An antibody Fv against endodeoxyribonuclease RusA

The surface of RusA covered by this antibody centres on a helix bearing both polar and hydrophobic side chains. It extends onto a lysine-rich loop, the end of another helix and some nearby strands.

The target sequence is: MHFYIDMKLPSLNEYINACRSSRYGGATFKAGIEDNIIHFIHKACLNKTLKPMGETPCELVITFFERTKKRDVDNIQSSVKFILDALQKAGILKNDSRRYVKQIYSTVKDADENRVLVEFANVE

The starting Fv is: VH: EVQLQQSGGELAKPGASVKMSCKSSGYTSIHPFIHWAKQAAGAGLEWIGYIRLFDGYAAYNAAFKGKATLAADKSSSTAYMAAAALTSEDSAVYYCARDDYDEYSYWGQGTTLTVSS VL: DVLMTQAPLTLPVSLGDQASISCRSSQAVVDYDGENYLEWYLQKPGQSPALLIYKASNRLSGVPDRFSGSGSGTDFTLKISRVEAEDLGVYYCFQLEHFPFTFGGGTKLEIK

Predicted structure:
């Protein structure tokens, strides 16, 4: 099972700046990003490439495709938090505890367009 | 067998509101999606949006934001579409369609809305 | 929004003829996996739309094999090899790659 997020996800620095901009800036920023990710999750469900995991544990393999080399890897990969929260909100994961998500593997690759690939691997 | 039963036709005056229903029966998945579409007389189909019955999460075509409001009642497996500030341009047949993770779309019979001038 | 343009708007045929309906999108409806998220529906007179073809070329179970879908990216075709009376109605293409999801304007298949 898999889905694509056809956008550039924010860096850690962008999220921190939103948190500092106003009392509700961080919560508004986070909610907006999660809604965008939920849209791509729902598209994948409607397209039959993704369904709820239920009680089945998994490993997540997350590939960040970056059009430029301007962002540090740790700032890019910090958006795993938004992806996990969106997966829970969309009902794909019951939660992100180690009972359900055994490992998260993330990599950054160069590409012609920004996107994120999220894949679900079985645990034996 | 899965069935979608839509509420009966509506006759409304301009400026009024309407609420129509779409009940899923026979079989219900964990996270069914209910789509809504509009078909004005002699016209094609327009996609309005979808709602998840499980949690009421809704997404809208921007053309229908402020016109249509989607709601869900999980306990009765029923989705609702409300429309406010009606005009003659809202006169149409409104369809609901059920989609889910393992099966492709199935459509209700439609609800005819007539807004008289 | 992705504009879906169908041609022709009206397609008169004799029973037994081959019919061909075109659908073109203003943006590619192919995803990164190479799948084309385009569907074909038939709305028979007085009925609700019914799905015929999903992912551009796959027939839904129970759809006769005289229906075939083809194309990729922005250019798609539905063919009916031998038109029968039950095939008459309005055909719609529908894309679900880009939000908001959009229908084509329809093609009415009717008897000459």
């Amino acid at each position: 099972m898999h889905f694509y997020i056809d956008m550039k996800l924010p860096s850690l620095n962008e999220y921190i700046n939103a948190c500092r901009s106003s009392r509700y800036g961080g919560a508004t920023f986070k909610a907006g990003i999660e809604d965008n990710i939920i849209h791509f999750i729902h598209k994948a469900c409607l397209n039959k490439t993704l369904k709820p995991m239920g009680e089945t544990p998994c490993e997540l393999v997350i590939t960040f495709f970056e059009r430029t080399k301007k962002r540090d890897v740790d700032n890019i990969q910090s958006s795993v938090k938004f992806i996990l929260d969106a997966l829970q909100k969309a009902g794909i994961l019951k939660n992100d505890s180690r009972r359900y998500v055994k490992q998260i593997y993330s990599t950054v690759k160069d590409a012609d367009e920004n996107r994120v690939l999220v894949e679900f691997a079985n645990v034996e | 067998e899965v069935q979608l039963q839509q509420s009966g036709g509506e006759l409304a005056k301009p400026g009024a509101s309407v609420k129509m229903s779409c009940k899923s029966s026979g079989y219900t998945s964990i996270h069914p999606f209910i789509h809504w579409a509009k078909q004005a007389a002699g016209a094609g189909l327009e996609w309005i949006g979808y709602i998840r019955l499980f949690d009421g999460y809704a997404a809208y075509n921007a053309a229908f934001k402020g016109k249509a409001t989607l709601a869900a009642d999980k306990s009765s497996s029923t989705a609702y579409m409300a429309a406010a500030a009606l005009t003659s341009e809202d006169s149409a047949v409104y369809y609901c369609a059920r989609d889910d993770y393992d099966e492709y779309s199935y459509w209700g019979q439609g609800t005819t809305l007539t807004v008289s001038s | 929004d992705v504009l879906m343009t169908q041609a022709p708007l009206t397609l008169p045929v004799s029973l037994g003829d081959q019919a061909s309906i075109s659908c073109r999108s203003s943006q590619a409806v192919v995803d990164y996996d190479g799948e084309n998220y385009l569907e074909w529906y038939l709305q028979k007179p007085g009925q609700s739309p019914a799905l015929l073809i999903y992912k551009a070329s796959n027939r839904l179970s129970g759809v006769p094999d005289r229906f075939s879908g083809s194309g990729s990216g922005t250019d798609f075709t539905l063919k009916i090899s031998r038109v029968e009376a039950e095939d008459l109605g309005v055909y719609y293409c529908f894309q679900l790659e880009h939000f908001p999801f959009t229908f084509g304007g329809g093609t009415k298949l009717e008897i000459k």

All structures and binding effects here come from computation, and none is an experimental measurement. Numbering runs sequentially along each chain rather than following an antibody scheme. Antibody residues are marked heavy-chain or light-chain, and unmarked residues belong to RusA. Each variant is made from, and compared with, the parent, meaning the best design so far.

What does heavy-chain F33T/Y101I do? It gives a far poorer predicted binder, and the parent stays. Heavy-chain F33, in CDR-H1, lies against H42, C45 and L46 on the central helix, while heavy-chain Y101, in CDR-H3, covers C45, K51 and P52. Smaller, branched side chains may leave these surfaces uncovered, but the variant cannot be placed reliably on the target, and neither mutation can be blamed alone.

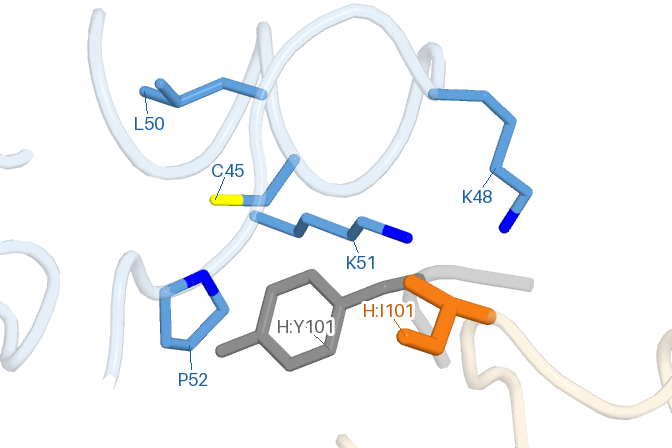
Heavy-chain Y101I overlaid on the parent's pose near C45, K51 and P52, with the old side chain gray, the new one orange and target residues blue. Only one of the repeated predictions is pictured each time, with dashes for its possible hydrogen bonds; a bond that most other predictions lack is treated as absent in the text.

How does light-chain Y37N fare? This mutation is expected to enhance affinity, and it is carried forward. The CDR-L1 tyrosine rests against N47, which the shorter asparagine hardly reaches. Light-chain K55 gains a hydrogen bond to the N47 backbone, although heavy-chain R52 stops packing against A90. Removing the ring may leave room for a better polar contact at the end of the helix.

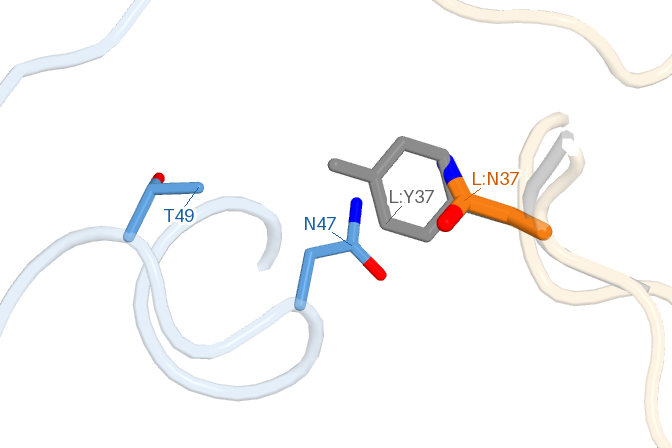
Light-chain Y37N beside target N47 and T49.

What happens with heavy-chain F33L alone? Predicted affinity falls sharply, so the mutation is dropped. No dependable binding arrangement emerges to compare with the phenylalanine's contacts. Since leucine is also hydrophobic, the patch formed by H42, C45 and L46 probably needs the breadth and flat shape of an aromatic ring.

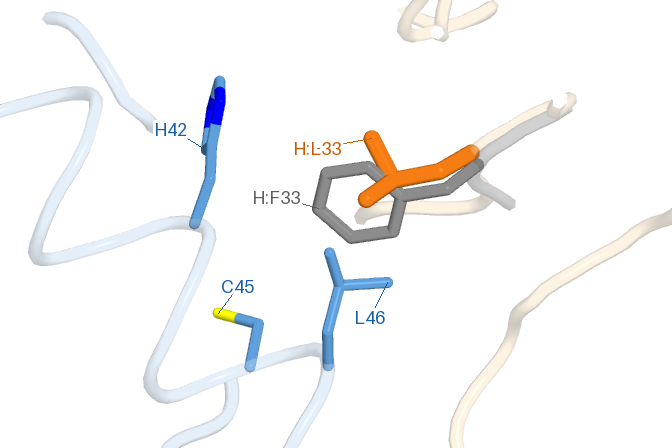
Heavy-chain F33L overlaid on the parent's pose at H42, C45 and L46.

What is the effect of heavy-chain F33K/Y101E? The variant is a much poorer predicted binder and is set aside. Charged side chains replace the rings that cover C45 and its neighbours, and how the variant would sit on RusA is uncertain. Glutamate could in principle pair with K51, but burying charge against a largely nonpolar patch is costly. The separate effects remain unknown.

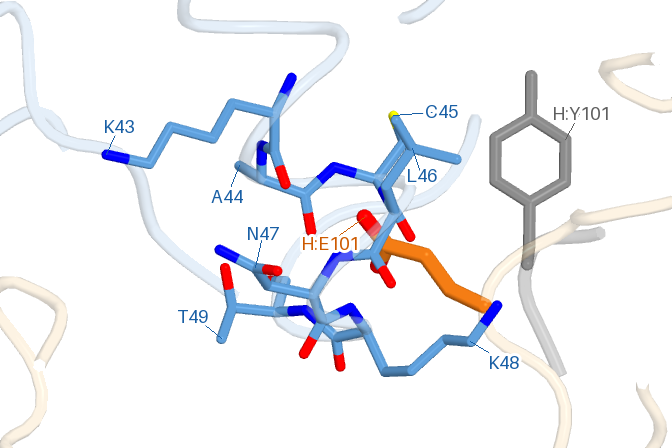
Heavy-chain Y101E overlaid on the parent's pose near C45, L46, N47 and K48.

How does the parent respond to heavy-chain Y50A? The mutation is expected to reduce affinity and is not kept. This CDR-H2 tyrosine both packs against H42 and hydrogen-bonds to it, whereas alanine only grazes L46. Heavy-chain D55 picks up a hydrogen bond to H42, and light-chain E39 a salt bridge to K48, but contacts with I38, L46 and K48 are lost elsewhere. The rearrangement apparently cannot make up for the missing tyrosine.

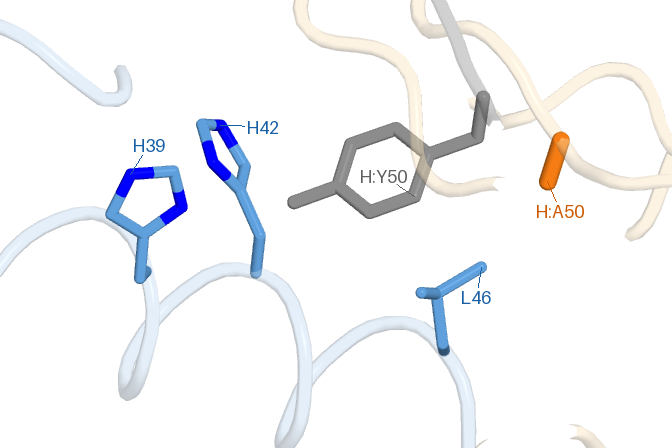
Heavy-chain Y50A with target H39, H42 and L46.

What follows from heavy-chain Y57I? The result is a better predicted binder, which becomes the parent. Isoleucine, in CDR-H2, keeps the tyrosine's packing against I38, H39 and H42 but gives up its hydrogen bond to H39. The backbone of heavy-chain A58 now bonds to H39, and heavy-chain D55 to H42, while heavy-chain D102 loses its salt bridge to K51. A compact hydrophobic side chain may let this loop settle more snugly on the helix.

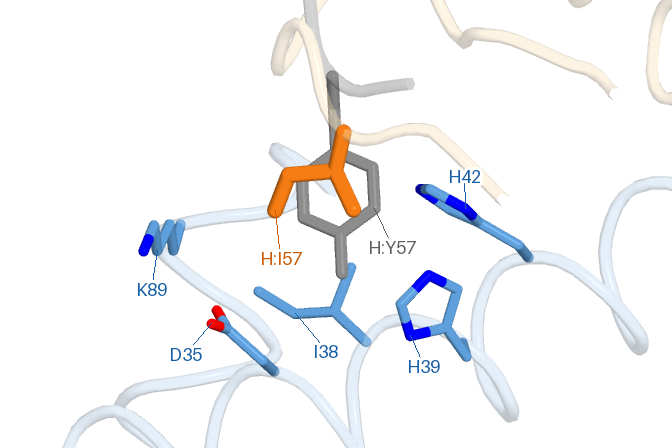
Heavy-chain Y57I next to target I38, H39 and H42.

Does heavy-chain F54H make a difference? Predicted affinity is about the same, and the parent is retained. Phenylalanine touches A90 and G91, where another target helix runs into a loop, and histidine keeps only the G91 contact. This edge of the site seems to tolerate a smaller, more polar ring.

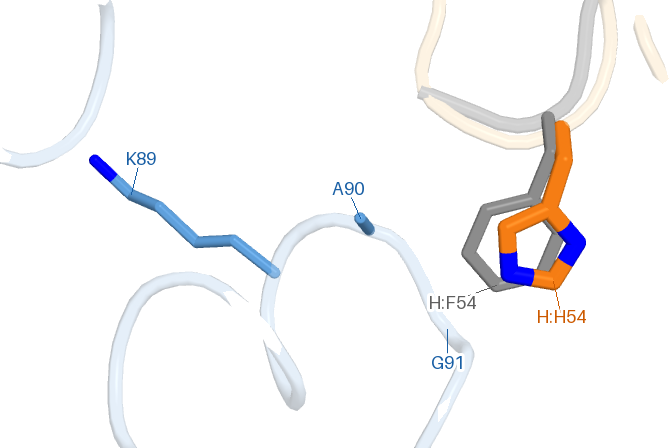
Heavy-chain F54H near target K89, A90 and G91.

Where does heavy-chain R52Y/D99E lead? Together the mutations are expected to enhance affinity, and both enter the parent. In CDR-H2, tyrosine packs against H42 as arginine did, without the hydrogen bond to the A90 backbone. In CDR-H3, glutamate preserves the aspartate's packing on L46 and salt bridge to K48. Heavy-chain D102 also regains its salt bridge to K51. Shedding a positive charge and lengthening an acid could both suit this lysine-rich surface, but neither change is tested alone.

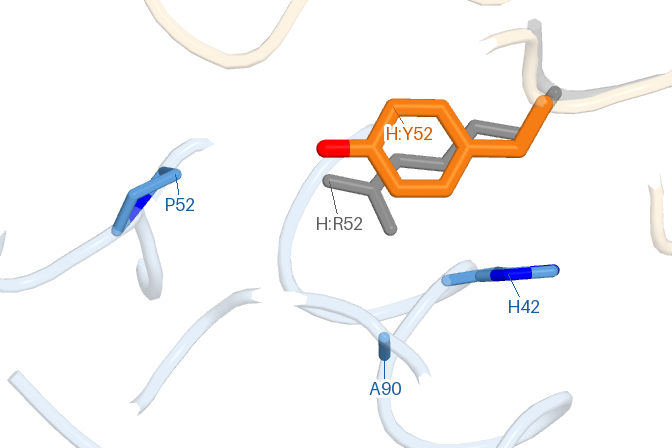
Heavy-chain R52Y with target H42, P52 and A90.

What about light-chain F101Y? It leaves predicted binding essentially unchanged and is not adopted. The CDR-L3 phenylalanine packs against L46, while tyrosine only brushes K43 and L46. The contacts do not explain why this looser fit costs so little.

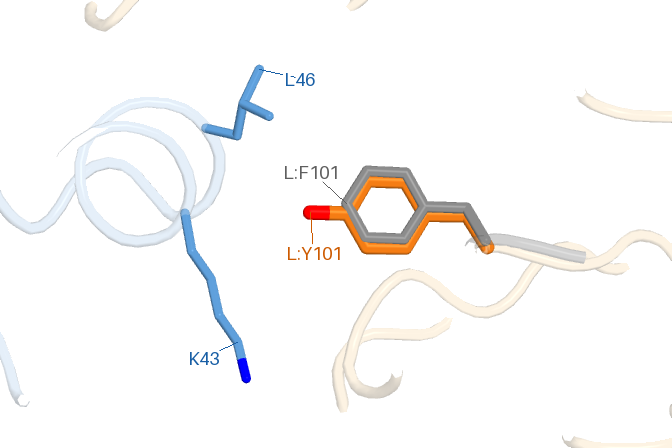
Light-chain F101Y beside target K43 and L46.

How does heavy-chain D55N compare with the parent? It is a poorer predicted binder, so aspartate stays. The aspartate hydrogen-bonds to H42 and touches A90, whereas asparagine bonds to the K89 backbone instead. Heavy-chain Y52 gains packing and a backbone hydrogen bond at A90, evidently without compensating. The two side chains are similar in size, which suggests that the negative charge or the link to H42 matters.

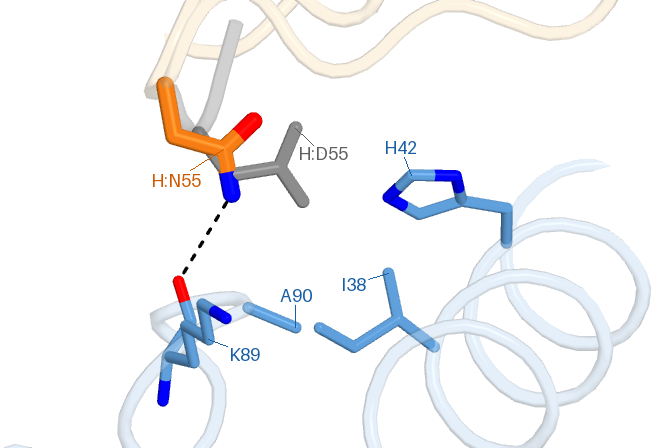
Heavy-chain D55N among target I38, H42, K89 and A90.

What comes of heavy-chain F33Y with light-chain L96Q? Little change in affinity is expected, and the parent stands. Tyrosine preserves the packing on H42, C45 and L46, consistent with a need for an aromatic ring there. In CDR-L3, glutamine hydrogen-bonds to N47, which leucine scarcely touched. Some packing is added elsewhere, but heavy-chain D102 loses its salt bridge to K51 and heavy-chain E103 its backbone hydrogen bond to K48. Gains and losses may cancel.

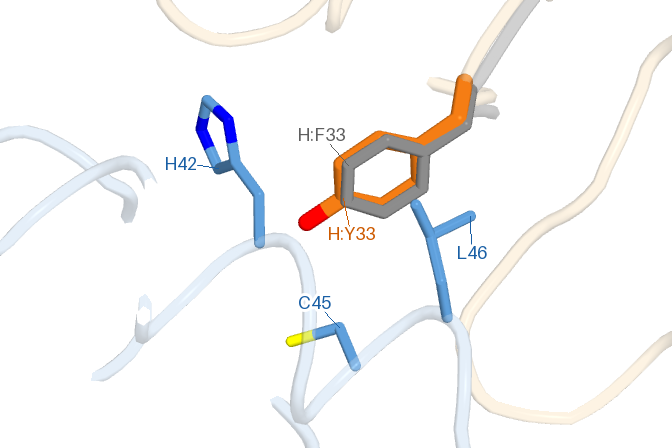
Heavy-chain F33Y against target H42, C45 and L46.

What does heavy-chain I57T change? It is expected to reduce affinity, and isoleucine remains. In the current parent, isoleucine packs against I38 and H42, and threonine touches both of these as well as H39. Heavy-chain Y52 gains contact with A90, while heavy-chain Y50 loses contact with L46. Given that isoleucine also outdoes tyrosine here, the position seems to prefer a medium-sized, wholly nonpolar side chain.

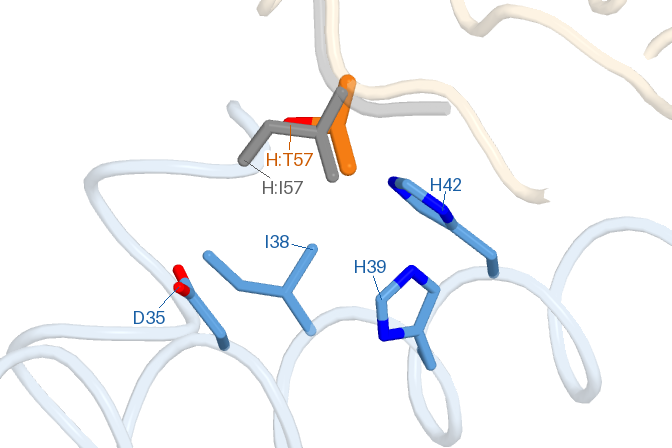
Heavy-chain I57T near target I38, H39 and H42.

How does heavy-chain Y50F with light-chain Y32E turn out? The pair makes a poorer predicted binder and is discarded. Phenylalanine still packs on H42 and L46 but cannot hydrogen-bond to H42, and heavy-chain A58 loses its bond to H39. In CDR-L1, tyrosine lies over Y4, D6 and R115 and hydrogen-bonds to D6. Glutamate keeps only the Y4 packing and brings negative charge close to D6. Either the lost bonds or the repulsion could be responsible.

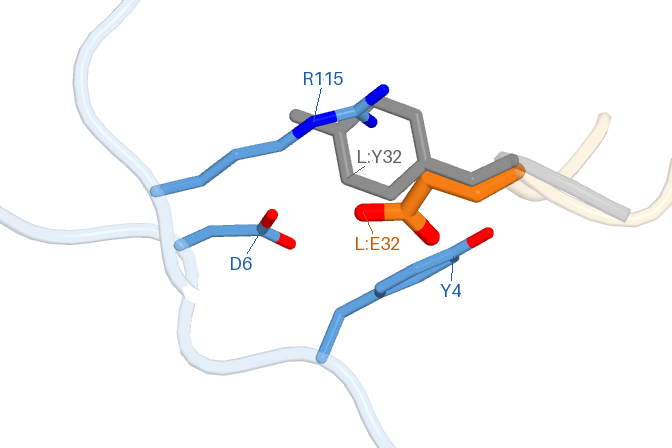
Light-chain Y32E facing target Y4, D6 and R115.

What is the result of heavy-chain H35N? Predicted affinity holds roughly level, so the parent is unchanged. The CDR-H1 histidine packs against L46, while asparagine has no persistent contact with RusA. That contact may be dispensable because several other antibody side chains surround L46.

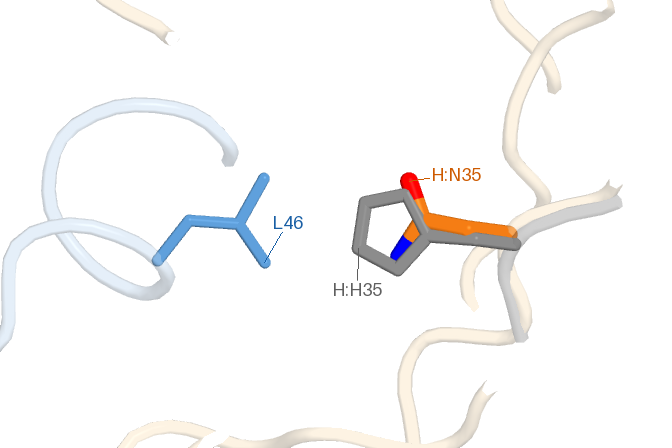
Heavy-chain H35N near target L46.

The best design overall carries heavy-chain R52Y/Y57I/D99E and light-chain Y37N. It is a far better predicted binder than the starting Fv, and its interface is modelled with confidence.

Its sequence is: VH: EVQLQQSGGELAKPGASVKMSCKSSGYTSIHPFIHWAKQAAGAGLEWIGYIYLFDGIAAYNAAFKGKATLAADKSSSTAYMAAAALTSEDSAVYYCAREDYDEYSYWGQGTTLTVSS VL: DVLMTQAPLTLPVSLGDQASISCRSSQAVVDYDGENNLEWYLQKPGQSPALLIYKASNRLSGVPDRFSGSGSGTDFTLKISRVEAEDLGVYYCFQLEHFPFTFGGGTKLEIK

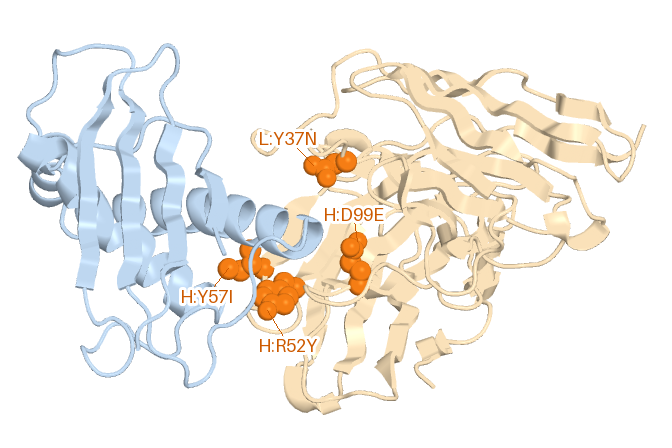
The final complex, with RusA pale blue, the antibody pale orange and side chains that differ from the start shown as orange spheres.

The predictions favor a binder that covers H42, C45 and L46 with an aromatic ring at heavy-chain 33. Around H42, they favor tyrosine at heavy-chain 50, aspartate at heavy-chain 55 and isoleucine at heavy-chain 57, while near N47 they prefer asparagine to tyrosine at light-chain 37. Tyrosine at heavy-chain 52 and glutamate at heavy-chain 99 are supported as a pair, with CDR-H3 acids meeting K48 and K51. The tyrosines at heavy-chain 101 and light-chain 32 are reasonable to keep, though neither is changed in isolation. Heavy-chain 35 and 54 and light-chain 101 tolerate the replacements tried. The predictions argue against non-aromatic side chains at heavy-chain 33, removing the hydrogen-bond partners of H42, a small polar residue at heavy-chain 57 and, less certainly, an acid beside D6.